The target is a ribonuclease domain-containing protein from the Terrabacteria group.

Target sequence: MPIDEERALLDSLKHVDDGTIPNGNLSRRWAIPFRNRYGDLPSGSYREYRVAPPLGITNAGPRRIVKNIDTGEVYYTWTHYEDAGEPAFVRIR

Starting nanobody, numbered sequentially along its chain: QVQLQESGGGSVQAGGSLKLSCAASGRPISELSIGWFRQAPGQDREFVATIGSLGLIIYADSVKGRFTISRDNAKNTGYLQMNSLKPEDTAVYYCAAAPRWAGPRPRAYDYWGQGTQVTVSS

Computed backbone of the complex, before any changes:
Amino acid sequence: MPIDEERALLDSLKHVDDGTIPNGNLSRRWAIPFRNRYGDLPSGSYREYRVAPPLGITNAGPRRIVKNIDTGEVYYTWTHYEDAGEPAFVRIR
Amino acid sequence: QVQLQESGGGSVQAGGSLKLSCAASGRPISELSIGWFRQAPGQDREFVATIGSLGLIIYADSVKGRFTISRDNAKNTGYLQMNSLKPEDTAVYYCAAAPRWAGPRPRAYDYWGQGTQVTVSS
């Protein structure tokens, strides 16, 4: 079973929920400030967390969990070449 | 090869409830992402909710807190419980499925039902 997008997201989300840091490359740039530079999310203080790329997917953009540390709201984002106009973020909590 | 059949649509007054079903055949629903989408006349198809094969659930902001997506693997059926319905929820509701996580993107879904009409009157 390939590591699909759902499993990768759930694995990272568990670390976010538990306050733990994943092993390996995911620990790099983990829980760093997210600037919300373009205003895609409501005003607030955010941290971003890495999500492993799914196996068998090529050219998938960087995938991130972004958490509002003031409210606890959690968002997921990715880049997709063919989906112009797709929302940049989807709220998952 | 997956076939999807929606049911449970109808007319209700604002504030009412409906439960949509999505009966799947050809493949166990436990192996599928299930999504619900809706389309009102003259509008693009809109994401409503999705549940991945591992249980990750995402709702559109417009329905969060009012709608609940679920599945029953033994009945091979997905569900969308719709509470506190509003006139703006009026649309044809579509069930969709993919053999991988598909999330809120309609283009990521391989299989689609024919739709069931939901009408909410004020």

All structures and binding outcomes here were computed, and none was measured.

## Candidate 1: p.Glu31Ser

The binder's Glu31, in CDR1, had no stable contact with the target. With the starting design as the baseline, p.Glu31Ser kept predicted affinity about the same. Ser31 made no stable contact either, which probably explains why losing the charge mattered so little. The substitution was not kept.

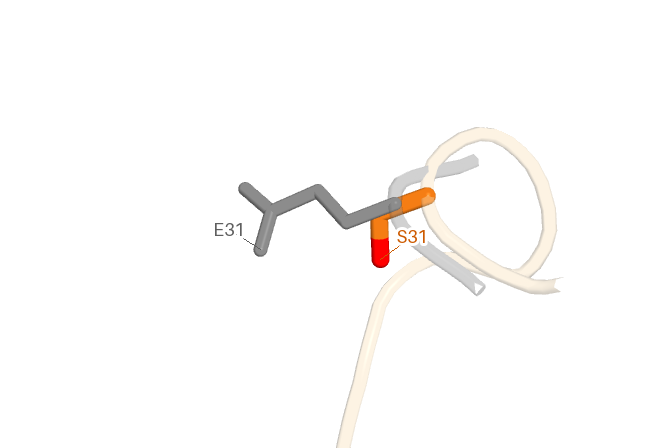
The p.Glu31Ser site, with the old side chain gray and the new one orange; target residues, blue in close-ups, are too distant to appear. These views use one predicted model apiece and draw its polar contacts as dashes; only those that persist from model to model count as bonds in the text.

## Candidate 2: p.Gly52Ile + p.Trp101Asn

In the binder, CDR2 Gly52 grazed target Glu6, while CDR3 Trp101 lay against target Glu5, Glu6 and Tyr76. For the binder carrying both substitutions, predicted association was strongly disfavored relative to the starting design. No reliable binding pose emerged. Crowding at position 52 and loss of the large aromatic ring were both plausible causes.

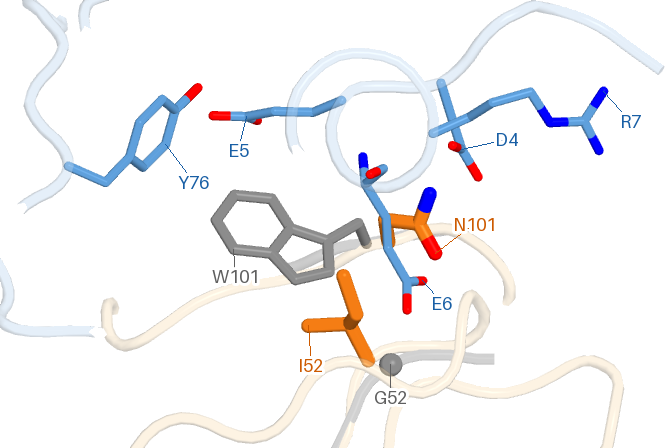
The p.Gly52Ile + p.Trp101Asn variant laid onto the earlier pose, with target Asp4, Glu5, Glu6, Arg7 and Tyr76.

## Candidate 3: p.Gly52Asp + p.Leu54Asn

Near Gly52 in CDR2, Leu54 rested on Glu6, Arg7 and Leu10 of the target's N-terminal helix, and its backbone hydrogen-bonded to Glu6. Introducing this pair sharply lowered predicted binding. The binder could not be placed with confidence. Asp52 may have repelled the target's glutamate, and polar Asn54 may have covered the helix poorly.

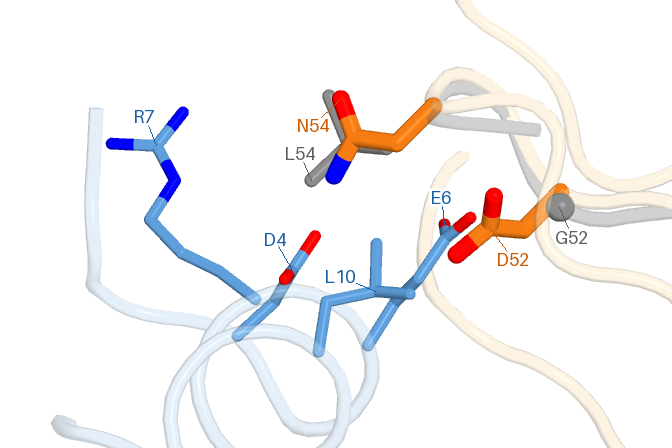
The p.Gly52Asp + p.Leu54Asn variant laid onto the earlier pose, with target Asp4, Glu6, Arg7 and Leu10.

## Candidate 4: p.Ser53Ile + p.Leu54Asn

Like its neighbor Leu54, binder Ser53 made a backbone hydrogen bond to target Glu6. For this variant, modelled affinity declined steeply, and no dependable pose was found. A β-branched isoleucine could have distorted the loop around Glu6, or losing leucine's hydrophobic surface could have been enough.

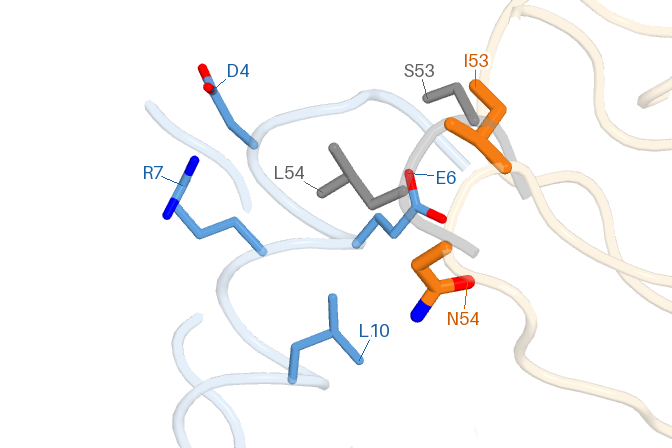
The p.Ser53Ile + p.Leu54Asn sites beside target Asp4, Glu6, Arg7 and Leu10.

## Candidate 5: p.Leu56Thr + p.Tyr59Phe

CDR2 Leu56 sat against target Glu6, Leu9 and Leu10 and bonded to Glu6 through its backbone, while binder Tyr59 only brushed target Arg91. The pair was a predicted regression from the starting design. The pose was too uncertain to assign contacts. My guess is that the shorter, more polar threonine suited the target's leucines less well, though its effect was not isolated.

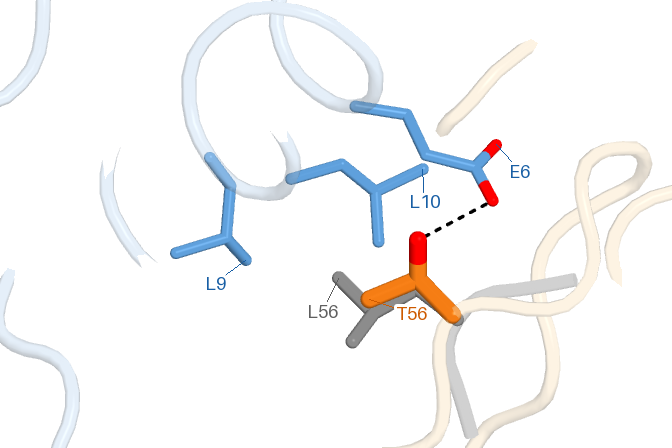
The p.Leu56Thr site with target Glu6, Leu9 and Leu10.

## Candidate 6: p.Ile58Gly

Consider p.Ile58Gly, which removed a CDR2 side chain resting on the target's strand residues Val90 and Ile92. Relative to the starting design, predicted affinity was neither raised nor lowered, and the substitution was not kept.

Gly58 only skimmed target Val90, Arg91 and Ile92. However, binder Tyr59 gained a backbone-to-backbone hydrogen bond with target Arg91, and binder Phe47 and Lys64 settled against Val90 and Arg91, respectively. A closer backbone approach apparently made up for the lost hydrophobic contact.

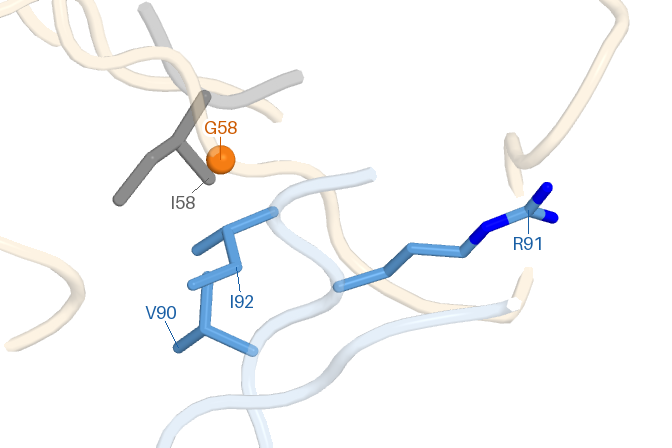
The p.Ile58Gly site with target Val90, Arg91 and Ile92.

## Candidate 7: p.Leu54Phe + p.Arg107Leu

Binder Leu54 covered target Glu6, Arg7 and Leu10, whereas CDR3 Arg107 had no lasting contact. Against the starting baseline, the pair left computed affinity about level and was not retained. Phe54 kept the backbone bond to Glu6 and lay on target Asp4, Glu6 and Arg7, while Leu107 stayed unengaged. Position 54 seemed to have room for another hydrophobic side chain.

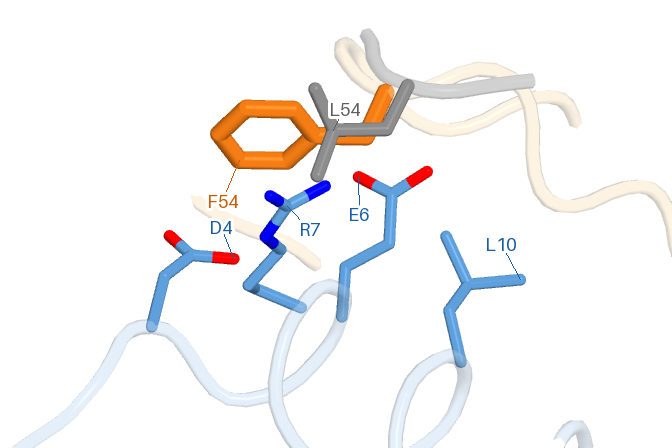
The p.Leu54Phe site with target Asp4, Glu6, Arg7 and Leu10.

## Candidate 8: p.Gly52Arg + p.Leu54Phe

Here the helix-contacting Leu54 again became phenylalanine, and binder Gly52, next to target Glu6, became arginine. Predicted association was heavily disfavored relative to the starting design, with no trustworthy pose. Since Phe54 had been tolerated in candidate 7, arginine was the likelier cause. Its bulk may have outweighed any attraction to the glutamate.

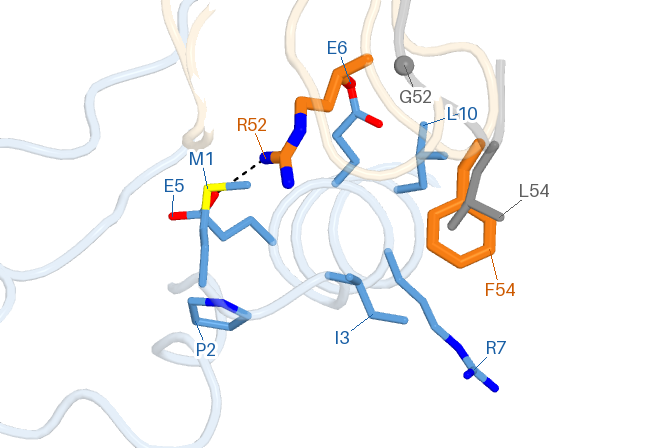
The p.Gly52Arg + p.Leu54Phe sites with the target's N-terminal residues, including Glu5, Glu6, Arg7 and Leu10.

## Candidate 9: p.Arg107Gly

This candidate changed only binder Arg107, which had no stable partner on the target. Introducing p.Arg107Gly left predicted binding intact. Glycine found no partner either, suggesting, as leucine had, that this side chain contributed little. The starting design remained the best design so far.

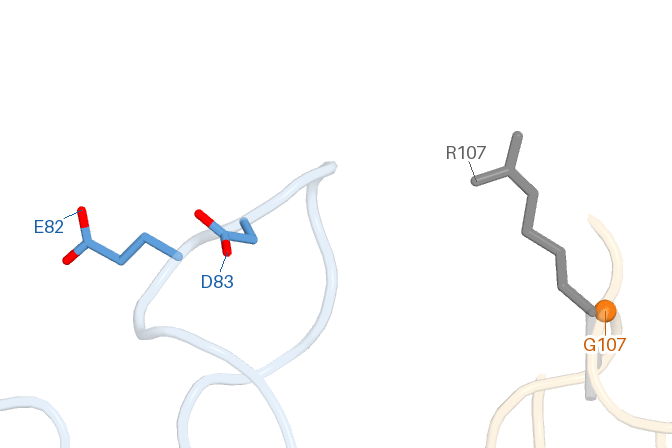
The p.Arg107Gly site with target Glu82 and Asp83.

## Candidate 10: p.Gly52Asp + p.Leu54Lys

Charged residues replaced binder Gly52, beside target Glu6, and Leu54, on target Glu6, Arg7 and Leu10. For this variant, predicted affinity declined greatly. Without a credible pose, the reason is conjecture, but an aspartate near Glu6 and a lysine near Arg7 could each have met a like charge.

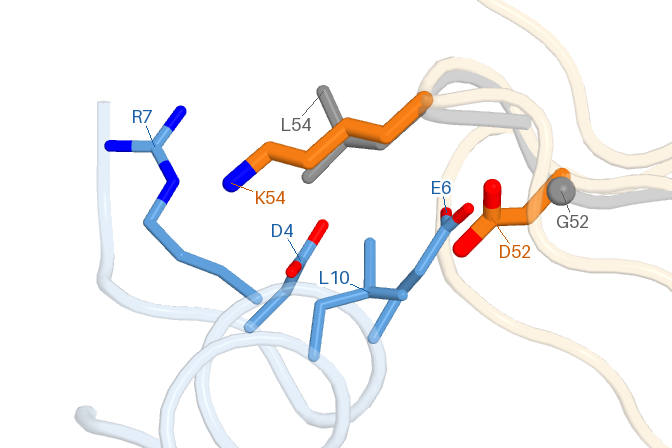
The p.Gly52Asp + p.Leu54Lys variant laid onto the earlier pose, with target Asp4, Glu6, Arg7 and Leu10.

## Candidate 11: p.Tyr59Asp + p.Pro106Ile

CDR2 Tyr59 made marginal contact with target Arg91, and CDR3 Pro106 had no stable contact. This pair was a predicted improvement on the starting design and became the best design so far.

Asp59 still only grazed Arg91, and Ile106 did not engage the target, so the contacts did not explain the gain. Longer-range attraction between aspartate and arginine was one possibility, and a change in CDR3 shape was another.

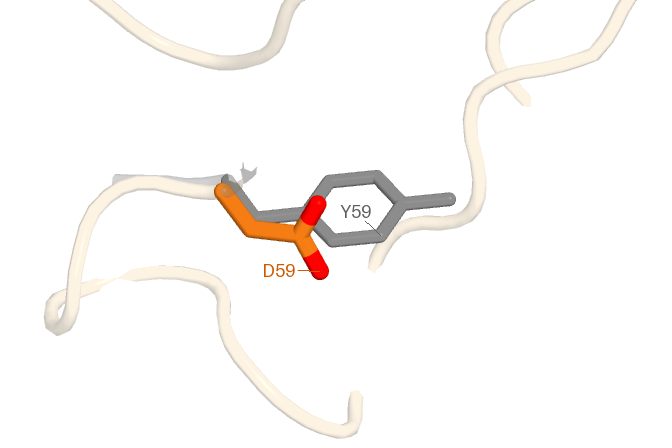
The p.Tyr59Asp site, with no target residue close enough to draw.

## Candidate 12: p.Trp101Phe

Consider p.Trp101Phe, at a CDR3 residue that now lay against target Glu5, Glu6, Leu9 and Tyr76. Relative to the best design so far, modelled affinity was essentially unchanged, and tryptophan stayed. Phe101 kept the Glu5 and Glu6 contacts, lost those with Leu9 and Tyr76, and added a backbone-to-backbone hydrogen bond with target Pro2. That bond may have offset the smaller ring.

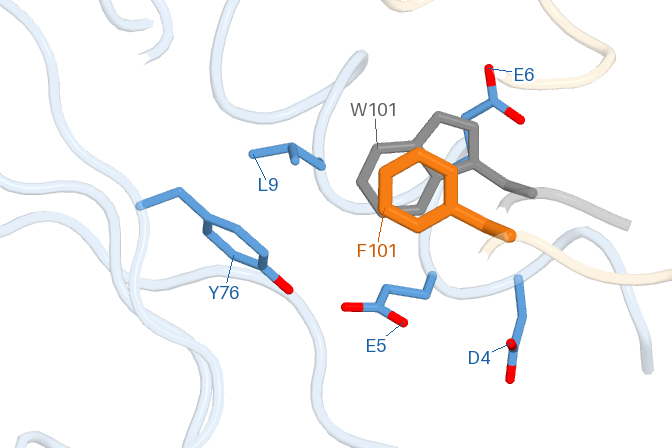
The p.Trp101Phe site with target Asp4, Glu5, Glu6, Leu9 and Tyr76.

## Candidate 13: p.Ile58Gly

This substitution returned in the binder carrying Asp59 and Ile106, where Ile58 rested on target Val90. With that design as the baseline, p.Ile58Gly raised predicted affinity and was carried forward.

Gly58 again skimmed the target strand, and binder Phe47 again met Val90. This time Asp59 made both a backbone-to-backbone hydrogen bond and a salt bridge with target Arg91. Removing the isoleucine probably let aspartate reach a charge partner that tyrosine could not pair with, which would explain why the same substitution had been neutral earlier.

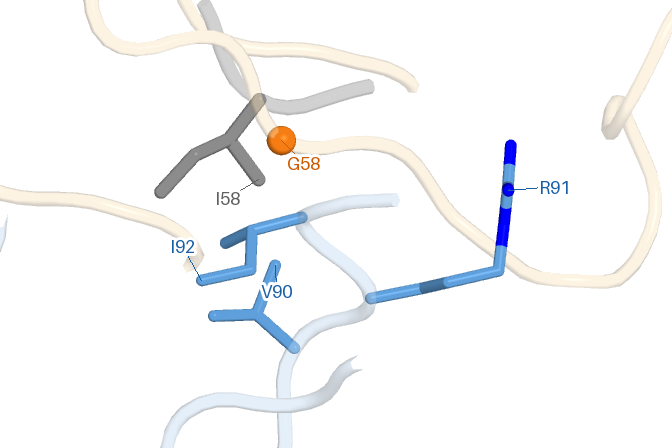
The p.Ile58Gly site beside target Val90, Arg91 and Ile92.

## Candidate 14: p.Gly52Ser + p.Leu56Phe

Binder Gly52 lay just against target Glu6, and Leu56 contacted target Glu6, Leu9 and Leu10. For the binder carrying this pair, computed association was strongly disfavored relative to the best design so far. No convincing pose remained. Both substitutions added volume near the helix, so either could have crowded it.

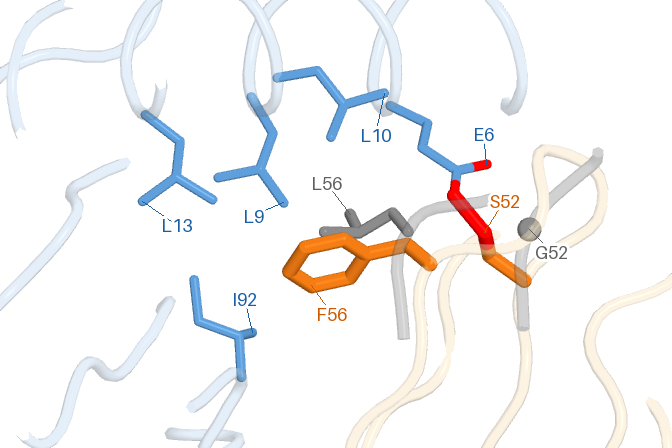
The p.Gly52Ser + p.Leu56Phe sites with target Glu6, Leu9, Leu10, Leu13 and Ile92.

## Candidate 15: p.Ala102Pro + p.Ala108Leu

Neither of these CDR3 alanines had a stable target contact. Introducing p.Ala102Pro + p.Ala108Leu raised predicted binding, and both were kept.

The new residues made no stable contacts either, and binder Trp101 actually lost its contact with target Glu5, so the interface offered no clear explanation. Proline might have stiffened the loop, or leucine might have supported it, but neither was tested alone.

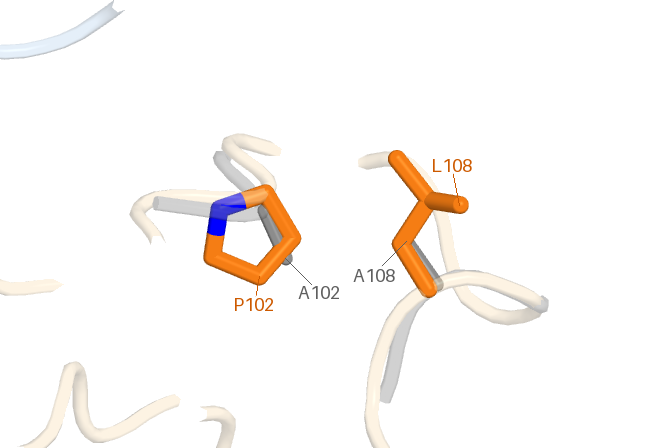
The p.Ala102Pro + p.Ala108Leu sites, with no target residue close enough to draw.

## Candidate 16: p.Gly52Leu + p.Leu56Tyr

Binder Gly52 still grazed target Glu6, and Leu56 now reached target Ile92 as well as Glu6, Leu9 and Leu10. For this variant, predicted affinity declined sharply.

Leu52 pressed on Glu6, and Tyr56 added contact with target Leu13 and a hydrogen bond to the Ile92 backbone. Binder Trp101 left Glu6 and gained interactions with target Glu5 and Trp78, while binder Leu54 lost target Arg7 and Leu10. The added bulk seemed to shift the binder on the helix, at a cost the new contacts did not repay.

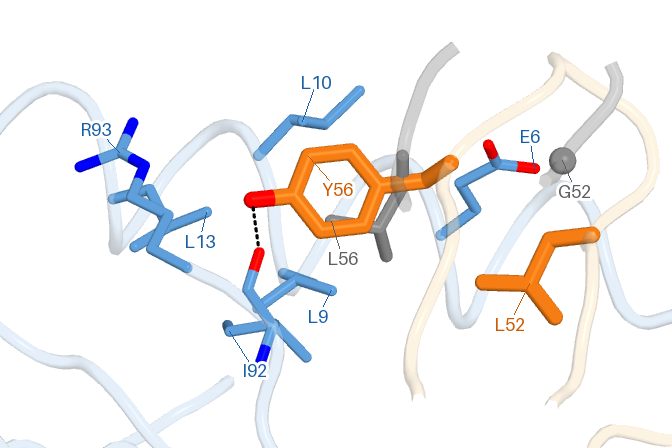
The p.Gly52Leu + p.Leu56Tyr sites with target Glu6, Leu9, Leu10, Leu13, Ile92 and Arg93.

## Candidate 17: p.Gly52Thr

Binder Gly52, with its faint contact to target Glu6, was here changed alone. The substitution was a large predicted regression from the best design so far.

Thr52 touched and hydrogen-bonded to Glu6, and binder Trp101 and Pro104 gained contacts with target Trp78 and Pro87, respectively. But binder Gly55 lost its backbone bond to Glu6, and Leu54 again came off Arg7 and Leu10. Even a modest side chain apparently kept CDR2 from seating on the helix, which fitted the earlier losses involving position 52.

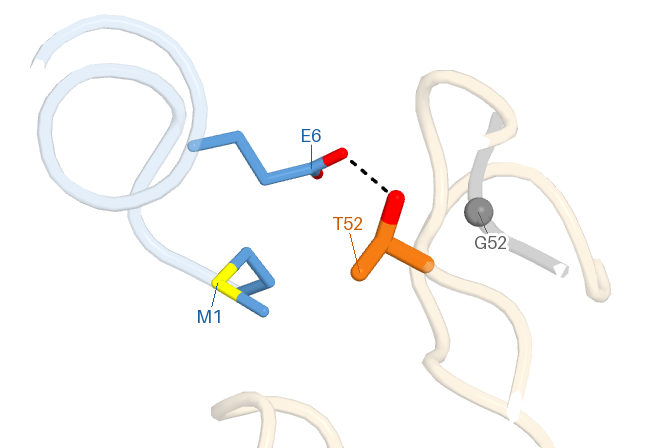
The p.Gly52Thr site with target Met1 and Glu6.

## Candidate 18: p.Arg105Ile

Consider p.Arg105Ile, at a CDR3 arginine that formed a salt bridge with target Glu5 and leaned on the target's loop residue Trp78. Relative to the best design so far, predicted affinity was greatly lowered. Ile105 retained the Trp78 contact but could not pair with Glu5, so the missing salt bridge was the likely cause.

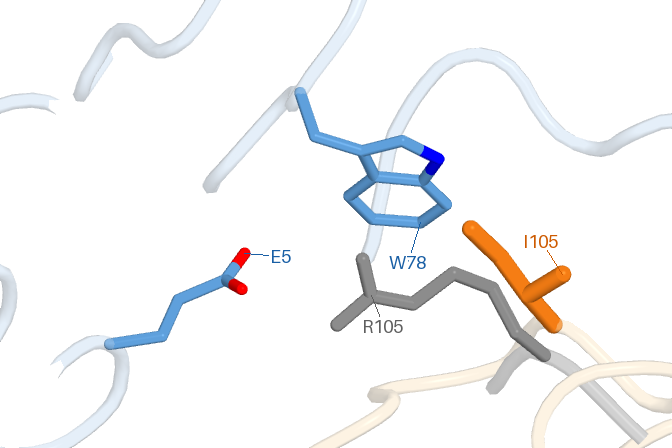
The p.Arg105Ile site with target Glu5 and Trp78.

## Candidate 19: p.Gly52Lys + p.Arg107Lys

Lysines replaced binder Gly52, beside target Glu6, and the unengaged Arg107. With the best design so far as the baseline, the pair severely lowered predicted affinity and left no reliable pose. Position 107 had tolerated leucine and glycine, so crowding by Lys52 was the more plausible reason.

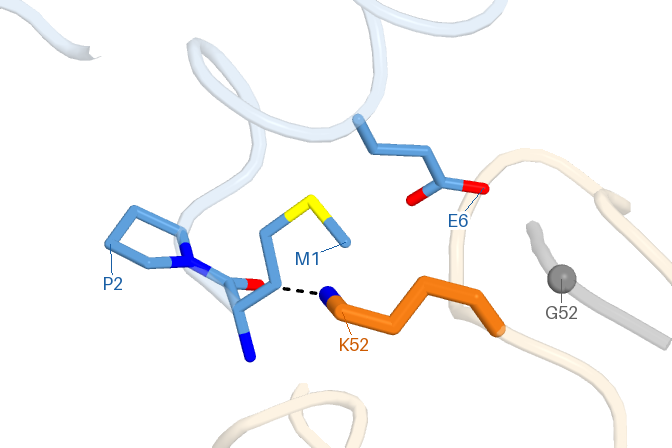
The p.Gly52Lys site with target Met1, Pro2 and Glu6.

## The best design and what the predictions favored

The best design overall was candidate 15, carrying p.Ile58Gly + p.Tyr59Asp + p.Ala102Pro + p.Pro106Ile + p.Ala108Leu. Its predicted binding was far better than that of the starting design, with moderate confidence in the modelled interface.

Final sequence: QVQLQESGGGSVQAGGSLKLSCAASGRPISELSIGWFRQAPGQDREFVATIGSLGLIGDADSVKGRFTISRDNAKNTGYLQMNSLKPEDTAVYYCAAAPRWPGPRIRLYDYWGQGTQVTVSS

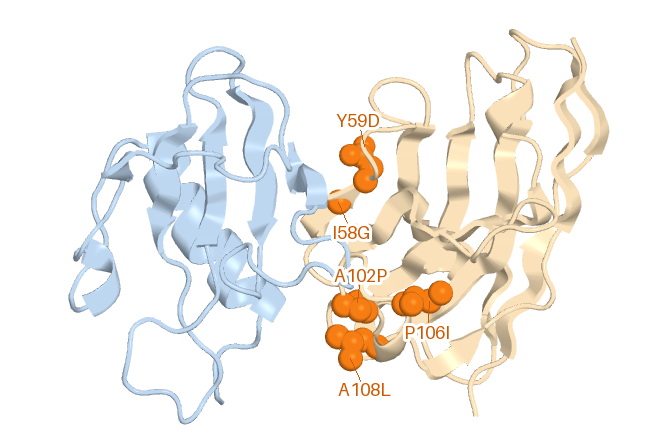
The whole final complex, with the target pale blue, the binder pale orange and the side chains that differ from the start as orange spheres.

At the target's N-terminal helix, the predictions favored a close-fitting CDR2, with the backbone of binder residues 53 to 56 hydrogen-bonded to target Glu6. Hydrophobic side chains at 54 and 56 covered the helix. Leucine served at both, and phenylalanine was tolerated at 54. Position 52 was best left as glycine: every candidate that replaced it fared far worse, although only threonine was tested alone.

At the target's strands, they favored binder Gly58 together with an acidic Asp59 paired with target Arg91. The binder's framework helped cover this surface, with Phe47 on target Val90 and salt bridges from Asp61 to target Arg91 and from Lys64 to target Glu73.

In CDR3, they favored an aromatic residue at 101 and a positively charged Arg105 facing target Glu5, with the unvaried Pro104 resting on target Trp78 and Val90. Binder Pro102, Ile106 and Leu108 accompanied gains, but their individual roles remained unresolved.

On these predictions, the things to avoid were any side chain at 52 and loss of the charge at 105. Polar residues at 54 and replacements for Leu56 also looked risky, though that evidence came only from paired substitutions.